# Side-chain changes in a nanobody modeled against a DUF6083 protein

A tryptophan on one helix was the most distinctive residue of the site on the target, a DUF6083 domain-containing protein from Streptomyces venezuelae. A loop bearing two serines and a proline lay nearby. All structures and outcomes here were computed, so every statement about binding is a prediction and none is a measurement.

Target sequence: MASVDGKDLWRTGQDESHPDTCPKCRLPWEPVPTDDHDWIMLEPDFSSPAHTVPPRQRWYLRQGWAVQDDSCPKPGQQCRIPHALACPDQELPDLWRWLTALRKDNLRKAQRLF

Starting nanobody (VHH) sequence: QVQLVESGGGLVQPGRSLRLSCAASGYPLSTFLTAWYRQAPGKQRELVASILFSGSTDYADSVKGRFTISRDNGKNTVYLQMNSLKPEDTAVYYCNVNDDEYWGQGTQVTVSS

Here is the predicted structure of the unmutated complex.
């Protein structure tokens, strides 16, 4: 029974269904495929030292895929975050100062689209 | 760990200026939020100024119009230009990225007549 990447065949059905911009704030986001036939919309051009981001919000790019990794980050390791954390039109359960600054900046960018 | 080195502090008279530097090694500051904080003896550490990767800046009300934060990507360094210094500005100044829990030694600024 061969199990080498048999699940990769299921990913081919998840193409072309994501918009190029956030439907709430209308800013560009970065769609990246995940290993479970889905997509994550990442905040473009932003990264953080991984240990400053809660484990469930850490995203890493590996050979064109977005993956999560709950292990302790290596020194100097950086990660990406979901656009939803930085979207000025999303209610956040928790706020950090750097996230608040990013969301304010995105609010200014979104307002300039009008 | 990211290494941030603060420098440029000193003893100055009120009304004078100082320029603080925050030099980073290990990764580019151009992708992060970088902030200056200060802590006076017996007080809580407070945000002074921040600069986002986009170039957007914010300031504490107590320093608006007197302090300017800037970034030189070629030197991977963030600066705090402090003009019209007051005795209330006396503190150890720290730089930090994305609210990292680790803090360096900081640089002492003392404003005294």
């Amino acid at each position: 029974m061969a199990s080498v990447d048999g699940k990769d065949l299921w990913r081919t059905g998840q193409d072309e269904s994501h918009p190029d911009t956030c439907p709430k704030c209308r800013l560009p986001w970065e769609p990246v495929p995940t290993d479970d036939h889905d997509w994550i919309m990442l905040e473009p051009d932003f990264s953080s030292p991984a240990h400053t981001v809660p484990p469930r919000q850490r995203w890493y790019l590996r050979q064109g895929w977005a993956v999560q990794d709950d292990s302790c980050p290596k020194p100097g390791q950086q990660c990406r975050i979901p656009h939803a954390l930085a979207c000025p039109d999303q209610e956040l359960p928790d706020l950090w100062r750097w996230l608040t600054a990013l969301r304010k900046d995105n609010l200014r960018k979104a307002q300039r689209l009008f | 760990q990211v290494q941030l080195v603060e420098s440029g502090g000193g003893l100055v008279q009120p009304g004078r200026s100082l320029r603080l530097s925050c030099a980073a090694s290990g990764y580019p500051l151009s992708t992060f939020l970088t902030a200056w904080y200060r802590q006076a003896p017996g007080k809580q550490r407070e945000l002074v100024a921040s600069i986002l990767f986009s170039g957007s800046t914010d300031y504490a009300d107590s320093v608006k119009g007197r302090f300017t934060i800037s970034r030189d990507n070629g030197k991977n360094t963030v600066y705090l230009q402090m003009n019209s210094l007051k005795p209330e500005d006396t503190a150890v100044y720290y730089c930090n990225v994305n609210d990292d829990e680790y803090w360096g030694q900081g640089t002492q600024v003392t404003v005294s007549s």

Numbering ran sequentially along each chain, with no antibody scheme applied. In the starting model, the binder's CDR1 touched both the target's Asp45–Pro49 loop and its Trp98 helix. CDR2 reached target Phe46, Leu102 and Asp105, while CDR3 met target Ser48, Pro49, His51, Thr52, Arg97 and Trp98. Every change was made in the binder and compared with the parent, the best design up to that point.

## Trial 1: Asn98Gln

The modeled interface after Asn98Gln was plausibly less stable. In CDR3, Asn98 had hydrogen-bonded to target Ser48 and, through backbone, to target Trp98, while resting against Pro49 and Thr52. The variant could not be placed reliably. Glutamine carries the same amide one carbon further out, which these surroundings may not have accommodated.

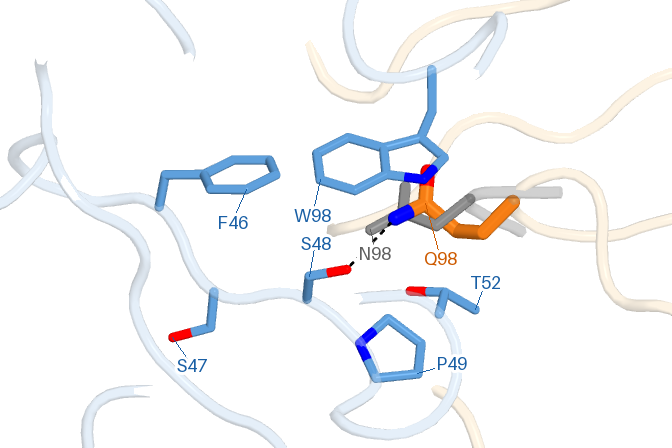
Asn98Gln near target Ser48, Pro49 and Trp98, with the old side chain in gray, the new one in orange and target residues in blue. Each close-up shows one of several predicted models, with close polar atoms joined by dashes; the text follows the consensus of the predictions, so the two can differ.

## Trial 2: Tyr102Glu

The model indicated that Tyr102Glu weakened the interface. Tyr102 of CDR3 had only grazed target His51, and no dependable arrangement emerged with glutamate. So marginal a contact did not explain the loss.

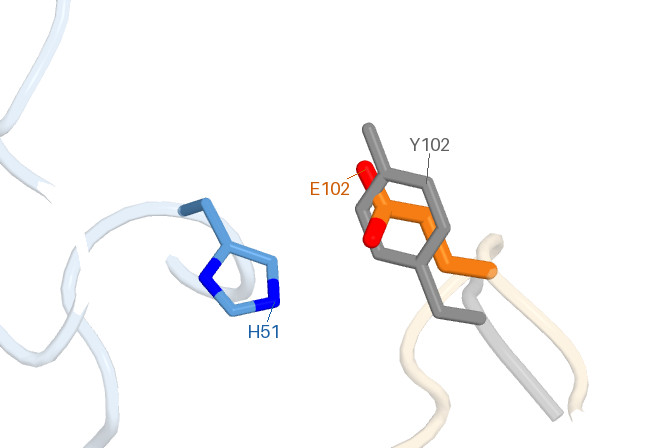
Tyr102Glu beside target His51.

## Trial 3: Asp99Glu

For the Asp99Glu variant, predicted binding was weaker than the parent's. Asp99 of CDR3 had formed a salt bridge with target Arg97 and hydrogen bonds to the backbone of target Arg97 and Trp98. The variant's placement was uncertain. Since the charge was conserved, the shorter reach of aspartate probably mattered. The starting design remained the parent.

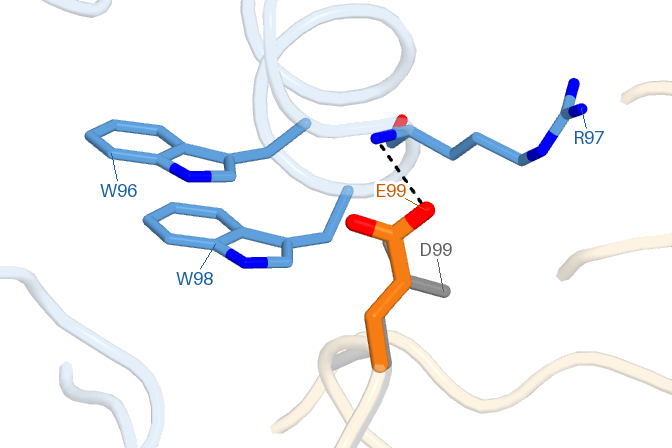
Asp99Glu beside target Trp96, Arg97 and Trp98.

## Trial 4: Phe32Ser

After Phe32Ser, the computed interface was plausibly more stable. The CDR1 phenylalanine had lain against target Ser47, Ser48, Pro49 and Gln78, whereas serine only brushed target Phe46 and Ser47. Binder Tyr27, however, gained hydrogen bonds to the backbone of both target serines and packed against Ser48. Removing the ring apparently let the tyrosine reach the loop's polar groups. The change was carried forward.

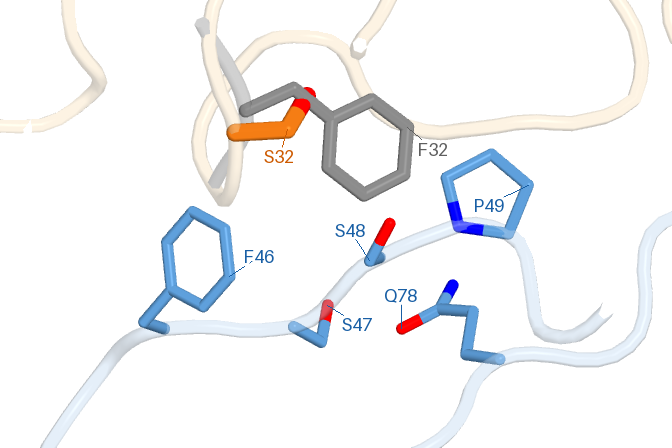
Phe32Ser near target Ser47, Ser48, Pro49 and Gln78.

## Trial 5: Thr31Ser

According to the model, Thr31Ser greatly weakened the interface. Thr31 of CDR1 had held target Ser47 by a backbone-to-backbone hydrogen bond and another involving a side chain. No reliable complex was obtained with serine. Because the hydroxyl remained, threonine's branching methyl may have been what oriented it or steadied the local backbone.

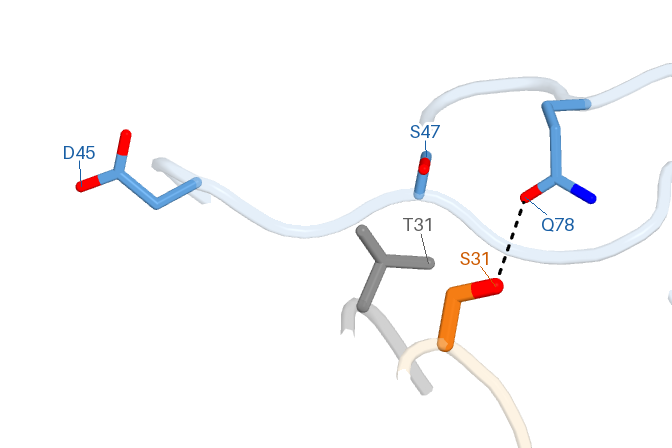
Thr31Ser near target Asp45, Ser47 and Gln78.

## Trial 6: Thr31Asn

The Thr31Asn variant was predicted to bind far more weakly than the parent. Its position on the target was unresolved. Asparagine can form hydrogen bonds, but its polar atoms lie further out and it lacks threonine's β-branch, so it was probably a poor geometric match for target Ser47.

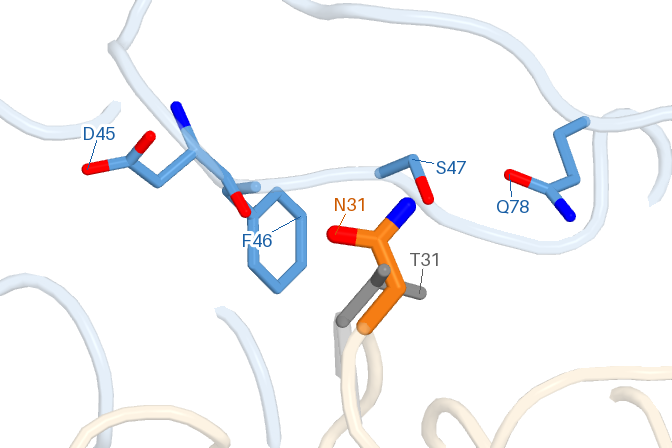
Thr31Asn laid onto the earlier design's pose, near target Phe46 and Ser47.

## Trial 7: Thr31Tyr + Val97Asn

With Thr31Tyr + Val97Asn, the modeled interface was plausibly much less stable. A large ring replaced the threonine bonded to target Ser47, and a polar amide replaced the CDR3 valine that had touched target Pro49. The model settled on no trustworthy arrangement, and either change could have been responsible.

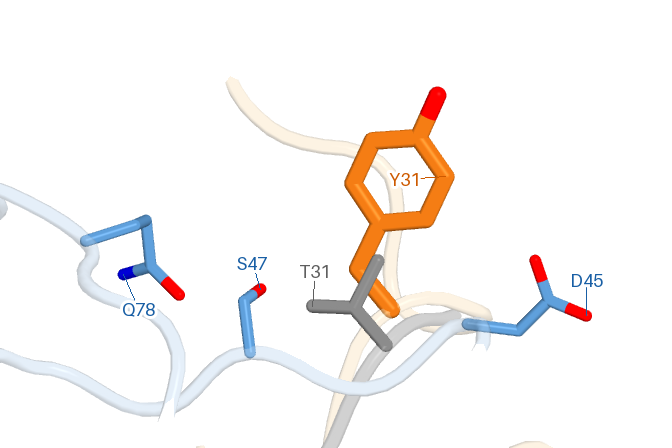
Thr31Tyr near target Asp45, Ser47 and Gln78.

## Trial 8: Leu33Phe

The model suggested that Leu33Phe strengthened the interface. Leu33 of CDR1 had packed against target Trp98 and Ala101, and phenylalanine extended this contact to target Arg97. That arginine lost its hydrogen bond with binder Tyr37 and its salt bridge with binder Asp99. Broader coverage of the helix by a flat ring seemed to outweigh both losses, and the variant became the parent.

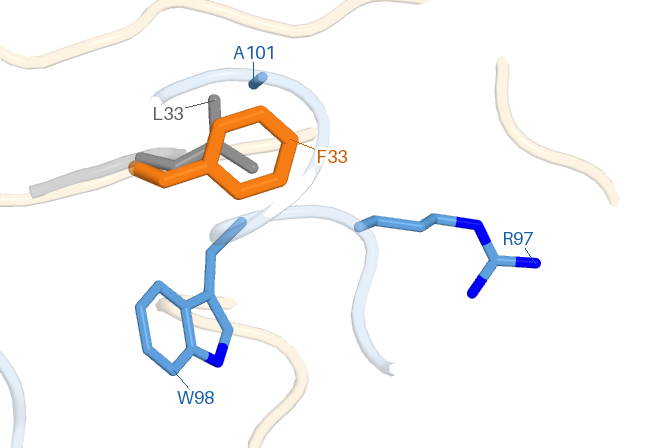
Leu33Phe beside target Arg97, Trp98 and Ala101.

## Trial 9: Tyr27Leu + Asp58Tyr

Binding computed for the Tyr27Leu + Asp58Tyr variant was far weaker than for the parent. Tyr27 had hydrogen-bonded to target Ser47 and Ser48 and packed against Pro49 and Gln78, while Asp58 of CDR2 had formed a salt bridge with target Lys104. Neither replacement could reproduce those polar interactions. The variant had no reliable placement, and the two effects could not be separated.

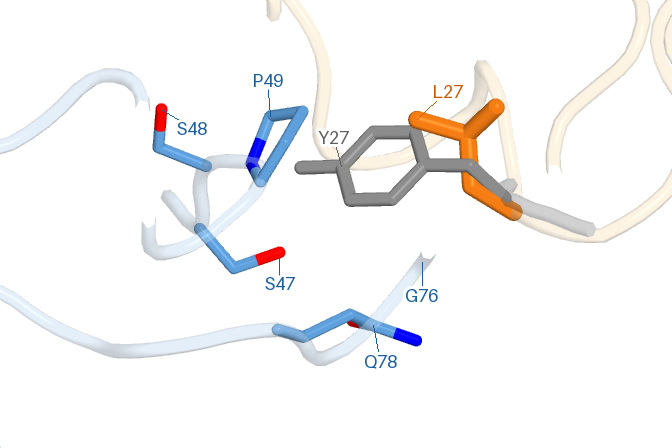
Tyr27Leu laid onto the earlier design's pose, near target Ser47, Ser48 and Pro49.

## Trial 10: Thr31Asn

On the parent carrying Phe33, Thr31Asn left the predicted interface much less stable. Threonine had still made both bonds to target Ser47, and asparagine again yielded no dependable complex. The added packing on the helix evidently did not compensate for disturbing the loop contact.

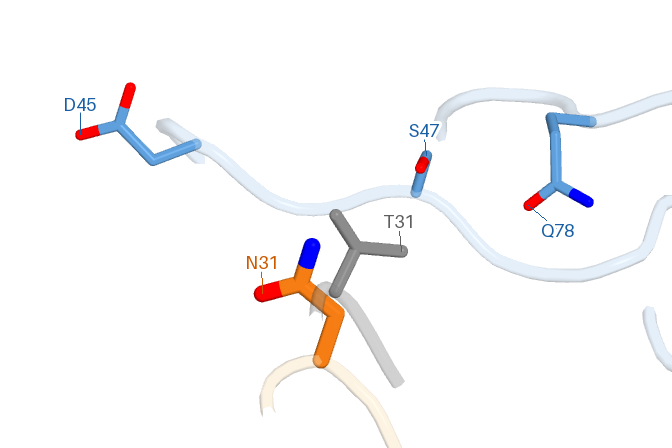
Thr31Asn near target Asp45, Ser47 and Gln78.

## Trial 11: Tyr27Val

In the model, Tyr27Val severely weakened the interface. The variant could not be positioned with confidence. Valine has neither the hydroxyl nor the length with which tyrosine had presumably bonded to the target's serines while covering Pro49 and Gln78. Unlike trial 9, this tied the loss to position 27 alone.

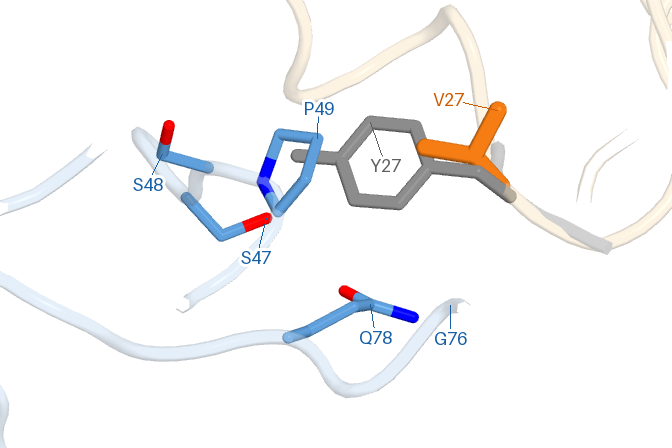
Tyr27Val laid onto the earlier design's pose, near target Ser47, Ser48 and Pro49.

## Trial 12: Leu52Phe

For Leu52Phe, expected binding fell far below the parent's. Leu52 of CDR2 had rested on target Leu102 and Asp105, and no credible arrangement was found with phenylalanine. Both side chains are hydrophobic, so the likelier problem was fitting a larger, rigid ring against this part of the helix.

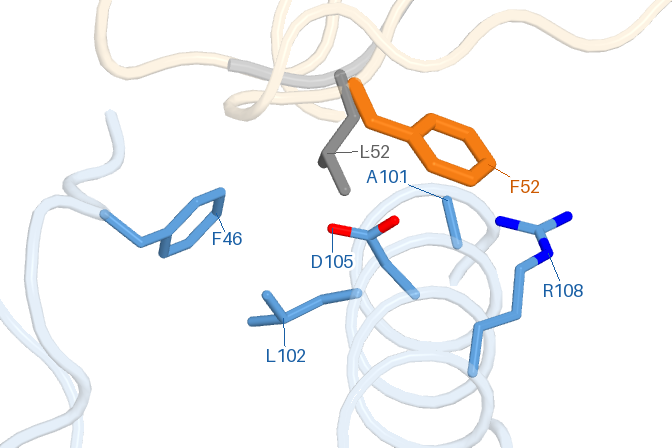
Leu52Phe laid onto the earlier design's pose, near target Ala101, Leu102 and Asp105.

## Trial 13: Phe33Trp + Phe53Asn

The computed interface after Phe33Trp + Phe53Asn was plausibly far more stable. Tryptophan kept the contacts with target Arg97, Trp98 and Ala101, offering them a larger ring. In CDR2, Phe53 had packed against target Asp45, Phe46 and Leu102; asparagine retained the Phe46 contact and hydrogen-bonded to the Asp45 backbone.

Binder Tyr37 regained its bond to target Arg97, although binder Asp99 lost packing and a backbone bond there, and binder Asp58 lost its salt bridge to target Lys104. Better helix coverage and the new loop bond could both have contributed, but neither change was tested alone. Both were carried forward.

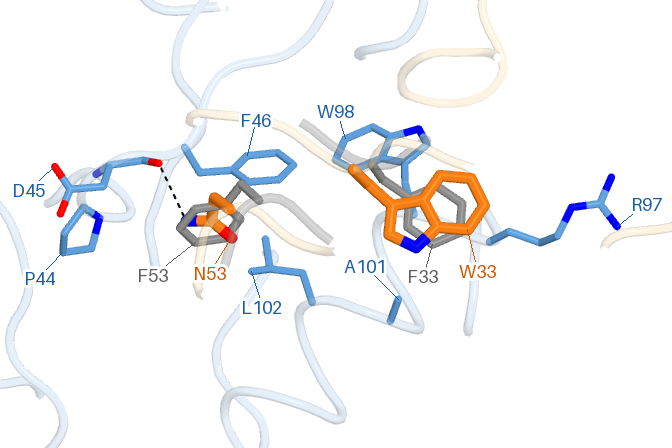
Phe33Trp + Phe53Asn near target Asp45, Phe46, Arg97, Trp98 and Ala101.

## Trial 14: Tyr27Trp + Val97Ala

The model indicated that Tyr27Trp + Val97Ala greatly weakened the interface. Trp27 touched target Pro49, His51 and Gly76 but lacked tyrosine's bonds to the serine backbones, and Ala97 lost valine's contact with target Pro49. The binder shifted, breaking the bonds from its Thr31 to target Ser47 and from its Asn53 to target Asp45. New contacts, including the restored salt bridge to target Lys104, apparently did not make up for this. The share owed to each change was unknown.

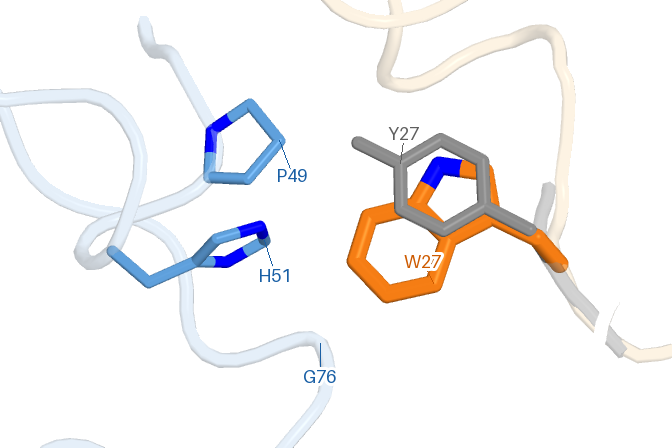
Tyr27Trp near target Pro49, His51 and Gly76, with the old binder laid onto the new pose.

## Trial 15: Trp33Tyr + Ser54Gly

The Trp33Tyr + Ser54Gly variant had far weaker predicted binding than the parent. Tyr33 touched the same helix residues as tryptophan, but glycine in CDR2 gave up serine's hydrogen bond to target Asp105. The binder moved, so that its Asp99 gained backbone bonds at target Arg97 and Trp98 while its Tyr27 lost those at target Ser47 and Ser48. The smaller ring, the missing hydroxyl or both may have caused the slip.

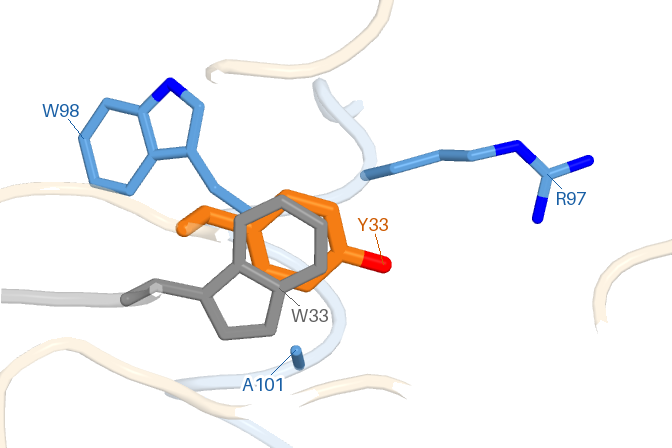
Trp33Tyr beside target Arg97, Trp98 and Ala101.

## Trial 16: Asn98Gln

On this parent, Asn98Gln made the modeled interface plausibly more stable. Glutamine preserved asparagine's hydrogen bond to target Ser48 and its packing on target Pro49 and Trp98. It added contacts with target Phe46 and Thr52 and a backbone hydrogen bond to target Trp98. The same change had been unfavorable in trial 1, so the intervening changes at binder positions 32, 33 and 53 may have made room for the longer side chain. Gln98 was retained.

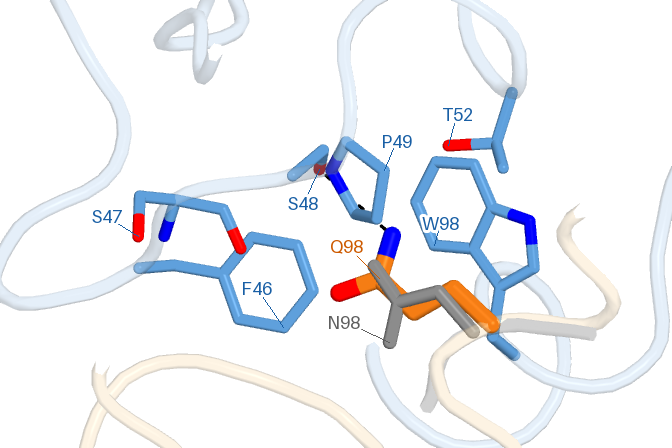
Asn98Gln among target Phe46, Ser48, Pro49, Thr52 and Trp98.

## Trial 17: Thr31Asn + Gln98Asn

By the model's account, Thr31Asn + Gln98Asn weakened the interface greatly. Asn31 kept the backbone pairing with target Ser47 and touched target Asp45, but lost the second bond to Ser47. Asn98 gave up glutamine's contacts with target Phe46 and Thr52. Both probably contributed, since the reversion undid the preceding gain and Thr31Asn alone had been unfavorable on earlier parents.

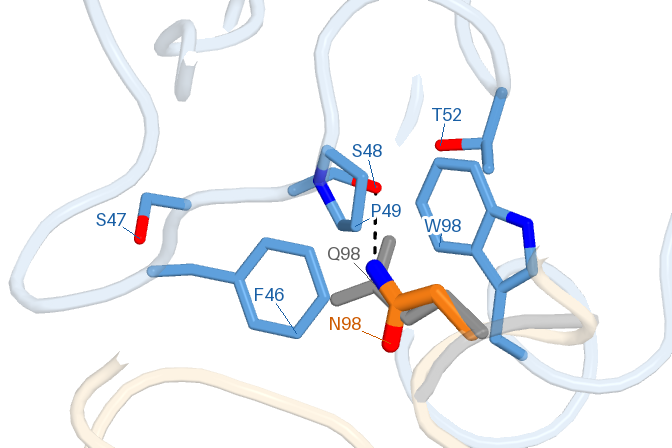
Gln98Asn among target Phe46, Ser48, Pro49, Thr52 and Trp98.

## Trial 18: Thr31Val

For the Thr31Val variant, computed binding was weaker than the parent's. Valine, shaped like threonine but without its hydroxyl, kept only the backbone pairing with target Ser47. Elsewhere, binder Gln1 bonded to the backbone of target Pro75, binder Asp100 traded target Thr52 for His51, and binder Pro28 left target Gln78. Together with the serine result, this suggested that both the branch and the hydroxyl were useful.

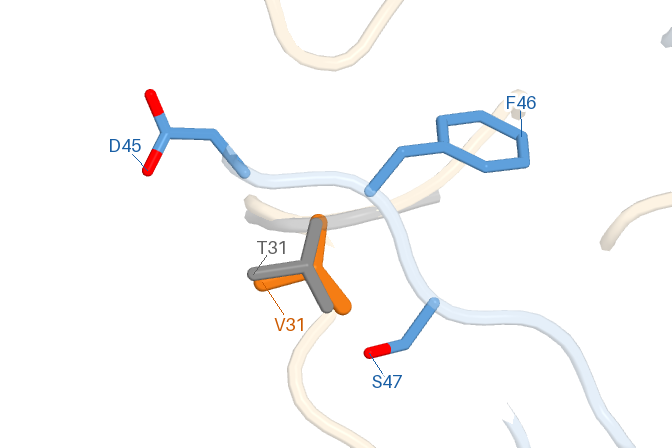
Thr31Val near target Asp45, Phe46 and Ser47.

## Trial 19: Ser32Phe

After Ser32Phe, the predicted interface was plausibly less stable. The restored ring again covered target Ser47, Ser48, Pro49 and Gln78. Binder Tyr27 picked up target Gly76 but lost its backbone bond to Ser47 and its packing on Ser48, and binder Pro28 lost target Gln78. This mirrored trial 4 and supported the inference that the two rings competed for the loop.

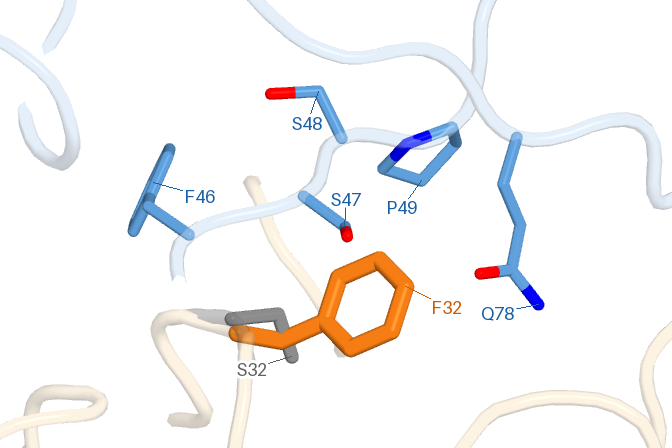
Ser32Phe near target Ser47, Ser48, Pro49 and Gln78.

## The final design

The best design overall came from trial 16 and differed from the start by Phe32Ser + Leu33Trp + Phe53Asn + Asn98Gln. Its interface was modeled with confidence, and its predicted binding was far stronger than that of the starting nanobody.

Final sequence: QVQLVESGGGLVQPGRSLRLSCAASGYPLSTSWTAWYRQAPGKQRELVASILNSGSTDYADSVKGRFTISRDNGKNTVYLQMNSLKPEDTAVYYCNVQDDEYWGQGTQVTVSS

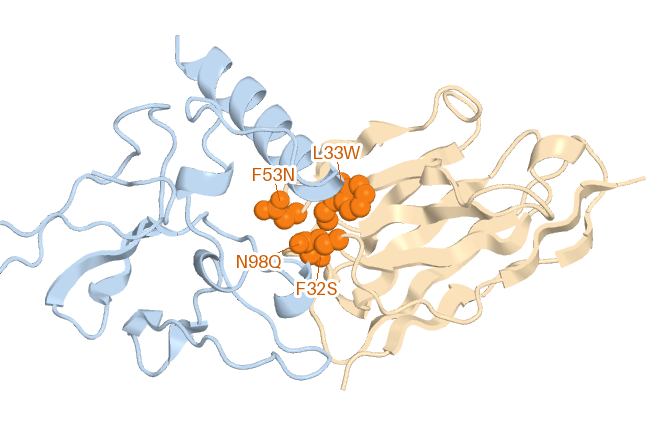
The whole final complex, with the target in pale blue, the binder in pale orange and side chains that differ from the start as orange spheres.

## What the predictions favored for this target

At the target's Asp45–Pro49 loop, the predictions favored precisely placed hydrogen bonds. Binder position 27 was best served by tyrosine, which bonded to the backbone of target Ser47 and Ser48, and position 31 by threonine, with both its branch and its hydroxyl. A small residue at binder position 32 appeared to give the tyrosine access. Binder Asn53 added a bond to target Asp45, although its benefit was seen only together with Trp33.

On the target's helix, the predictions favored a broad aromatic side chain at binder position 33, covering Arg97, Trp98 and Ala101, and leucine over phenylalanine at position 52. In the final model, binder Ser54 and Ser56 bonded to target Asp105, and binder Tyr37 and Asp99 engaged target Arg97. Glutamine at binder position 98 bridged loop and helix, but was favored only after other interface positions had changed.

The predictions argued against replacing binder Tyr27 or Thr31, placing phenylalanine at 32 or 52, and introducing glutamate at 99 or 102. More contacts from one side chain did not ensure a better design, particularly when they cost a neighbor its hydrogen bonds to the target's loop.